Variants of a minibinder against an IS30-like HTH protein

The target was Transposase IS30-like HTH domain-containing protein.

Target sequence: MSGYRYLTLADRQTLEALYLEGDRVQDIADQIGVHVATVYKELKRGETGGLDRNMRREYSATLAQRRLAENFKRRGRKTDEADRSDLAEAVKV

Starting binder sequence: DLARLVEEIEEVFRNGASLDAAIRLLRDYLVDRGELSEAQARFLDEPGMRRGRRGMARRIRERLEDPREVVAKNLRVLKHIAERQYEEALAAQ

Folding the sequences together gives this model.
Amino acid sequence: MSGYRYLTLADRQTLEALYLEGDRVQDIADQIGVHVATVYKELKRGETGGLDRNMRREYSATLAQRRLAENFKRRGRKTDEADRSDLAEAVKV
Amino acid sequence: DLARLVEEIEEVFRNGASLDAAIRLLRDYLVDRGELSEAQARFLDEPGMRRGRRGMARRIRERLEDPREVVAKNLRVLKHIAERQYEEALAAQ
């Protein structure tokens, strides 16, 4: 099963750039090679609360990364960096 | 000058050259025009850049979109990624 495709930072930055270009979410998903639902979830994760130049909810790849890292800290109550490597291994492909 | 880049990209794909060759052409174009520094452009040497270039290759080979528009968009995306990863690297120091 090839369903374990977590977004890398490069993927998030690709999404950010394409979203600013005004691309539709379905087209972005096709270009990155993930399901549309994955992109919608990611857009919500990184929403800044403002609007971008295309009058859509603004997305920040940096904010999305921070929120994901913060969620791992709360769920696990761990601060050891060694425990973070499991996520990195999951997106290796 | 963009027209020459498009011809070179099409030739790379026609000759069956690697996606890395196409990435190098795009990278060099951005540096030559002063849109990226060499330090920024180094971030485009990572494996994650290939994913979006497969989409570029498909769109050009299958004539799904105007190749000039496809290449121009990919230049903007790569520039964005290089700039943002460079900023992230500086912030991590």

None of these binders was made or assayed, and all structures and binding outcomes are computed predictions.

Relative to the starting design, the first running best, the replacements R51K, K73L and Q85D were predicted to strongly disfavor complex formation. Binder R51, in helix 4, had formed a salt bridge with target D11. In helix 5, K73 had paired with target D23 and Q85 had hydrogen-bonded to target Q13. The variant had no reliable pose, and no single replacement could be blamed.

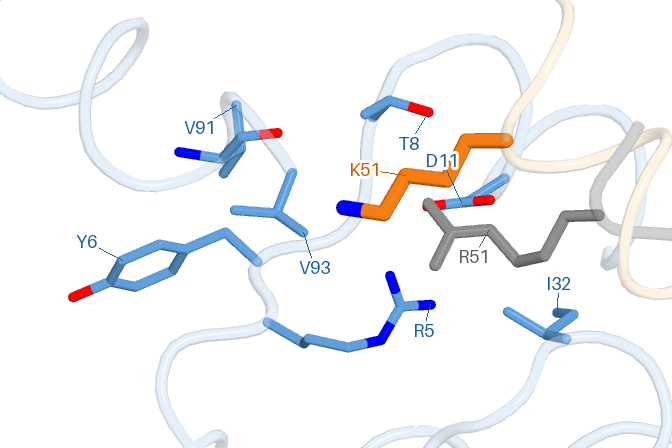
R51K overlaid on the earlier pose, with the old side chain gray, the new one orange and target residues, including R5, D11 and I32, blue. These views use one predicted model apiece and draw its polar contacts as dashes; only those that persist from model to model count as bonds in the text.

Against the target, the M49R, R84A and E88I variant was predicted to perform far worse than the running best. Binder M49 had only grazed target A10, but R84 had formed a salt bridge with target E16, and both R84 and E88 had hydrogen-bonded to target T62. Alanine and isoleucine side chains cannot make these bonds, perhaps explaining why no dependable pose emerged.

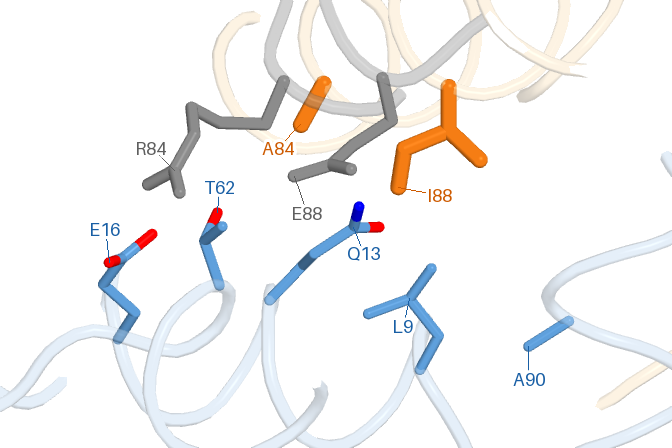
E88I and R84A near target L9, Q13, E16 and T62.

In the E46N variant, predicted binding was stronger than in the running best. This binder loop position made no lasting target contact with either side chain, so the contacts did not explain the gain. E46N was carried forward.

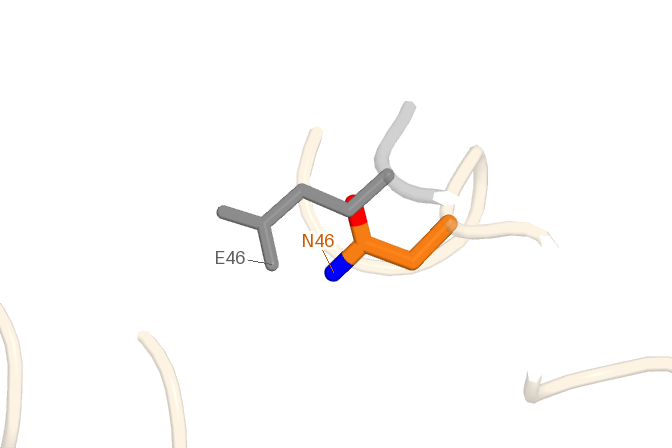
E46N, with no target residue close enough to be drawn.

If G52L and Q85D were made, binding would be expected to suffer severely. Binder G52, in helix 4, had only brushed target Q31, while Q85 had rested against target Q13 and hydrogen-bonded to it. The variant could not be placed with confidence. The shorter, charged aspartate had now appeared in two large losses, but never alone.

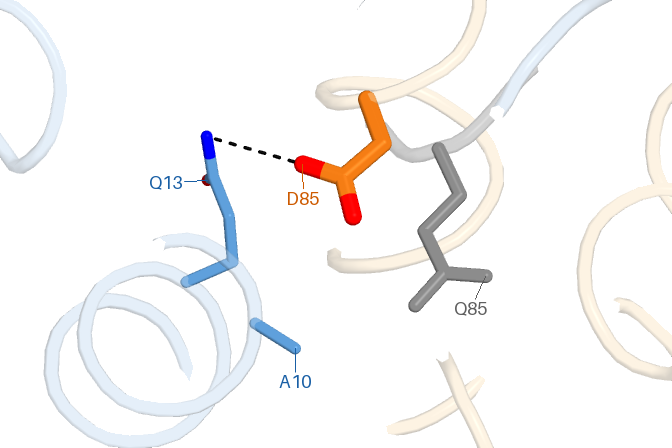
Q85D near target A10 and Q13.

The pairing of I81Q and R84I was worth a look because it greatly impaired predicted binding. Binder I81 had lain against Q13 and T14 on a target helix, close to the salt bridge from binder R84 to target E16. Making the packing residue polar and the charged one hydrophobic plausibly mismatched both sites, although no reliable pose remained to show it.

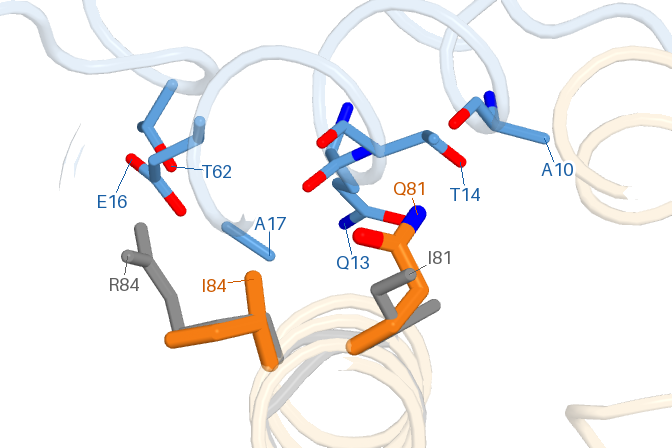
R84I and I81Q overlaid on the earlier pose, near target Q13, T14, E16 and T62.

What R76V did to predicted binding was weaken it sharply. Binder R76, in helix 5, had formed a salt bridge with target E21, which a short, uncharged valine cannot do. This replacement alone left the pose uncertain, suggesting that the charge pair helped anchor the binder, though valine's poor fit in helices may also have mattered.

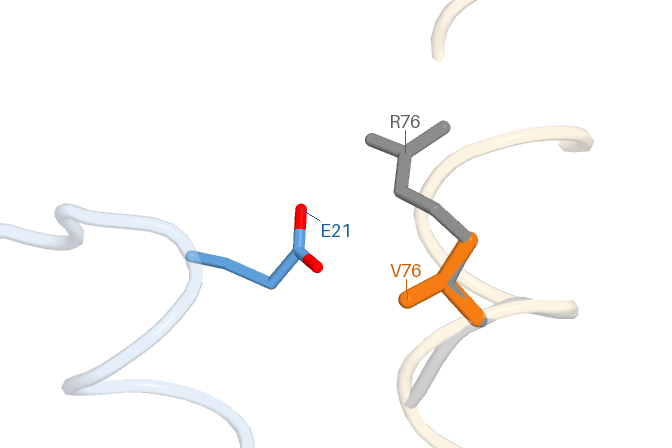
R76V overlaid on the earlier pose, beside target E21.

Relative to the running best, H80F with I81T seemed to disfavor formation of the modelled complex. Binder F80 kept the histidine's packing against target E16 and A17 and reached target L20, but lost the hydrogen bond to E16. The smaller T81 still met target Q13 but no longer T14. Either loss could have outweighed the added hydrophobic contact.

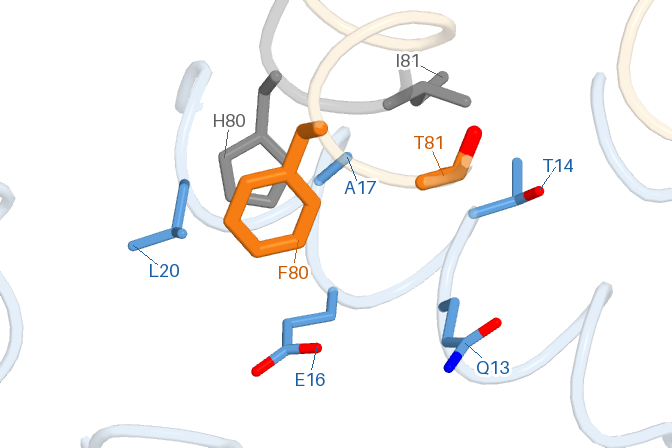
H80F and I81T near target Q13, T14, E16, A17 and L20.

Against the target, the V77W variant was predicted to perform far worse than the running best. Binder V77, in helix 5, had nestled against target A17 and L18. With tryptophan there was no trustworthy pose, probably because its large rings could not fit between the two helices.

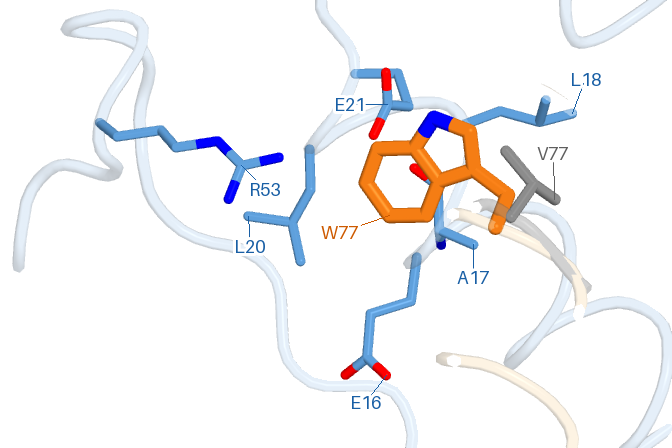
V77W overlaid on the earlier pose, near target A17, L18, L20 and E21.

In the H80L variant, computed binding was weaker than in the running best. Leucine retained contact with target A17 but not E16. The pose shifted, bringing binder R63 into a salt bridge with target D27 but also near the like-charged target R24. Both replacements of binder H80 had removed its hydrogen bond, suggesting that hydrophobic packing alone was insufficient here.

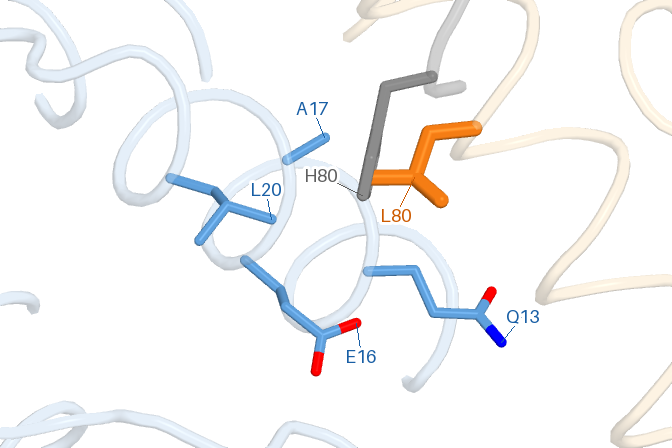
H80L near target Q13, E16, A17 and L20.

If R84K were made, binding would be expected to weaken. Binder R84 had leaned on target Q13, paired with target E16 and hydrogen-bonded to target T62, whereas lysine only skimmed Q13 and E16. Since the charge was unchanged, arginine's longer reach and broader hydrogen-bonding group probably mattered.

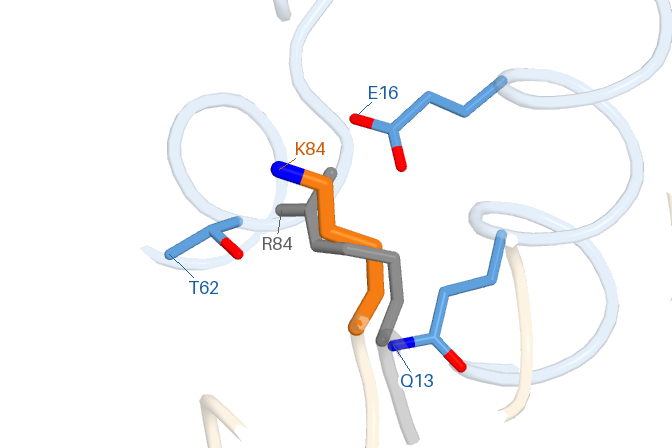
R84K near target Q13, E16 and T62.

The pairing of R59L and Q85M was worth a look because it improved predicted binding. Binder M85 gave up the hydrogen bond to target Q13 but lay against target L9, A10 and Q13. In binder helix 4, position 59 lost only a marginal contact with target Q31. The wider nonpolar packing was a plausible source of the gain, and both replacements were carried forward.

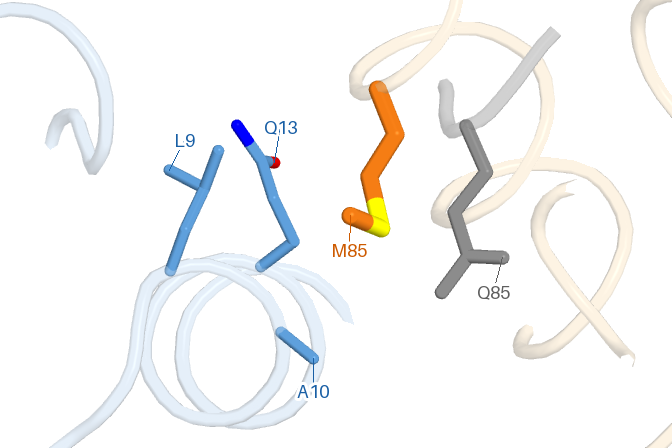
Q85M near target L9, A10 and Q13.

What L59R did to predicted binding was leave it about as it was. Binder L59 had made no consistent target contact, and the restored arginine only grazed target D27 and Q31. This pointed to Q85M as the cause of the preceding gain. The running best kept L59.

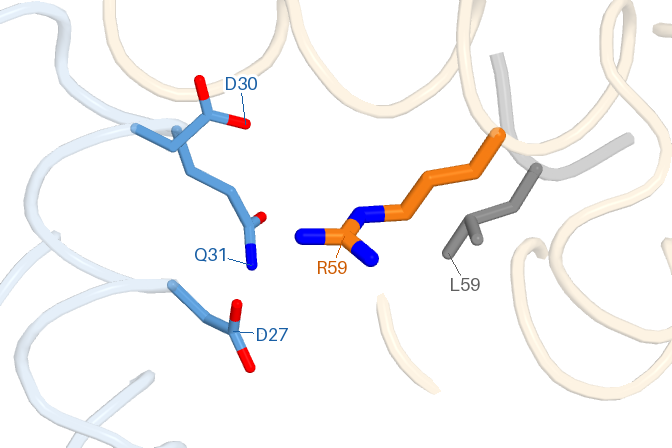
L59R near target D27, D30 and Q31.

Relative to the running best, I81Y with M85Y was predicted to strongly disfavor complex formation. Binder I81 and M85, one helical turn apart, had together covered target L9, A10, Q13 and T14. Two tyrosines may have been too bulky for that surface, but the pose was unreliable and neither was tried alone.

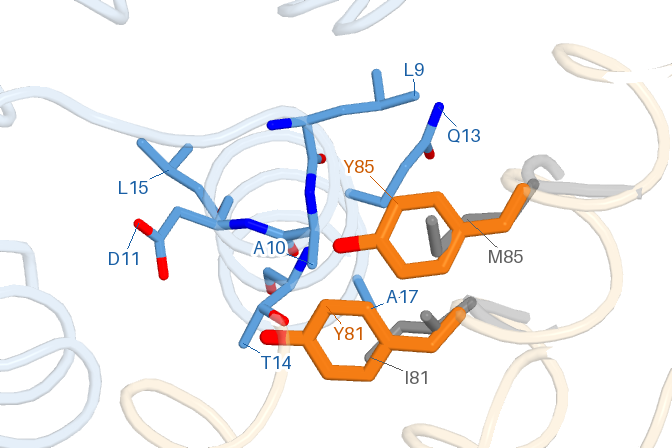
M85Y and I81Y overlaid on the earlier pose, near target L9, A10, Q13 and T14.

Against the target, the R84K and M85Q variant was predicted to perform worse than the running best. Binder K84 touched target Q13 but lacked arginine's bonds to target E16 and T62. Binder Q85 regained its hydrogen bond to target Q13 while losing target L9 and A10. The result agreed with the earlier preferences for arginine and methionine.

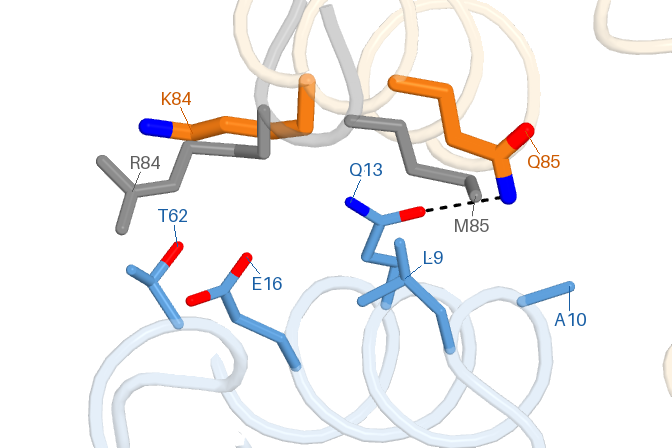
M85Q and R84K near target L9, A10, Q13, E16 and T62.

In the F43W variant, modelled binding was far weaker than in the running best. Binder F43, in helix 3, had rested on A90 near the end of the target chain. Tryptophan kept that contact and added target V91, so the contacts did not account for the loss.

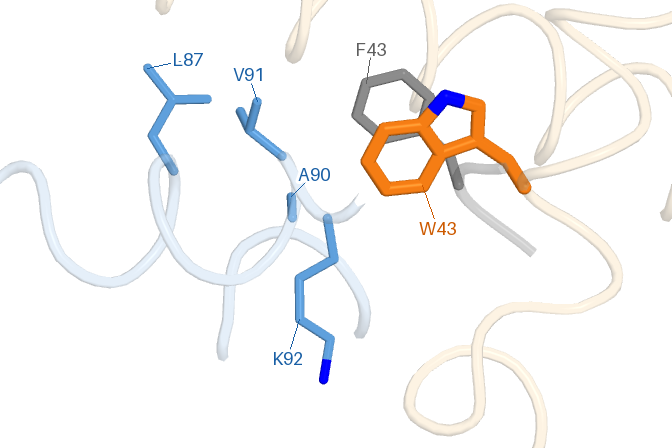
F43W near target L87, A90, V91 and K92.

If G52Q, L59R and N74H were made, binding would be expected to improve greatly. The pose shifted, and binder Q52, where glycine had only brushed target Q31, lay against target A10 and T14 and hydrogen-bonded to target D11. Leucine, tried there earlier, could offer no such bond. Binder positions 59 and 74 had lacked lasting contacts, but both now hydrogen-bonded to target Q31. R59 also formed a salt bridge with target D30 and a hydrogen bond to the backbone of target D27. Because L59R alone had been neutral, these bonds probably depended on the new pose. No single replacement could be credited, and all three were carried forward.

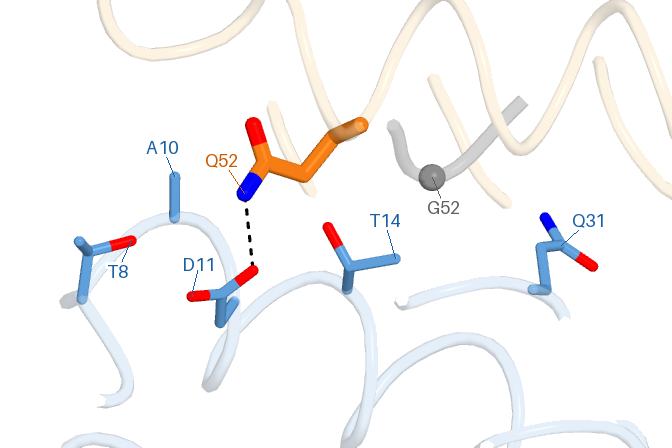
G52Q near target A10, D11, T14 and Q31.

I81V was worth a look because it hardly moved predicted binding. Like binder I81, valine sat against target Q13 and T14, suggesting that a slightly smaller branched, nonpolar side chain sufficed. The running best kept I81.

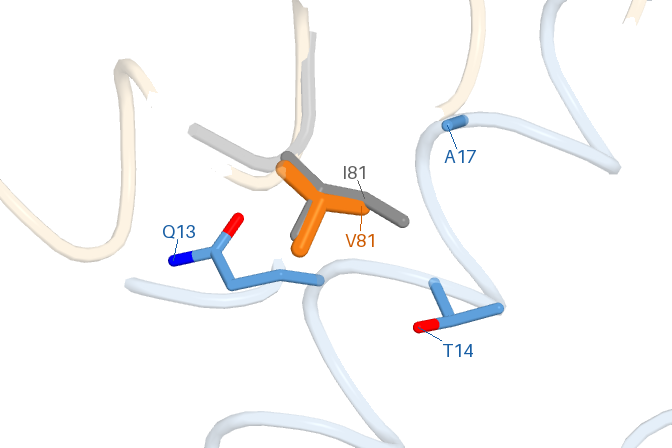
I81V near target Q13, T14 and A17.

The best design overall carried E46N, G52Q, N74H and Q85M, with position 59 back at its starting arginine. It was predicted to bind far better than the starting design, and its interface was modelled with confidence.

Final binder sequence: DLARLVEEIEEVFRNGASLDAAIRLLRDYLVDRGELSEAQARFLDNPGMRRQRRGMARRIRERLEDPREVVAKHLRVLKHIAERMYEEALAAQ

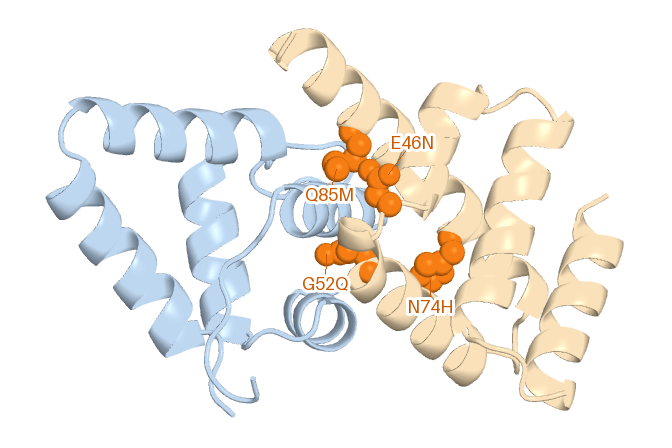
The whole final complex, with the target pale blue, the binder pale orange and the side chains that differ from the start as orange spheres.

Overall, the predictions favored a binder whose helix 5 laid nonpolar side chains of modest size along the target: V77 on target A17 and L18, isoleucine or valine at 81 on target Q13 and T14, and M85 on target L9, A10 and Q13. Around this strip they favored polar partners for the target's acidic residues, with binder R76 at E21 and binder H80 and R84 at E16. Binder K73 at target D23 and binder E88 at target T62 also persisted, though neither was varied alone. The best model added polar bonds from binder Q52, R59 and H74 to target D11, D30 and Q31, and kept asparagine at binder loop position 46 for reasons the contacts did not reveal.

The predictions argued against tryptophan at binder positions 43 and 77, valine at 76, leucine at 80 and even the conservative lysine at 84. Tyrosines at 81 and 85, polar residues at 81 and aspartate at 85 also looked unfavorable, although that evidence came only from combined replacements.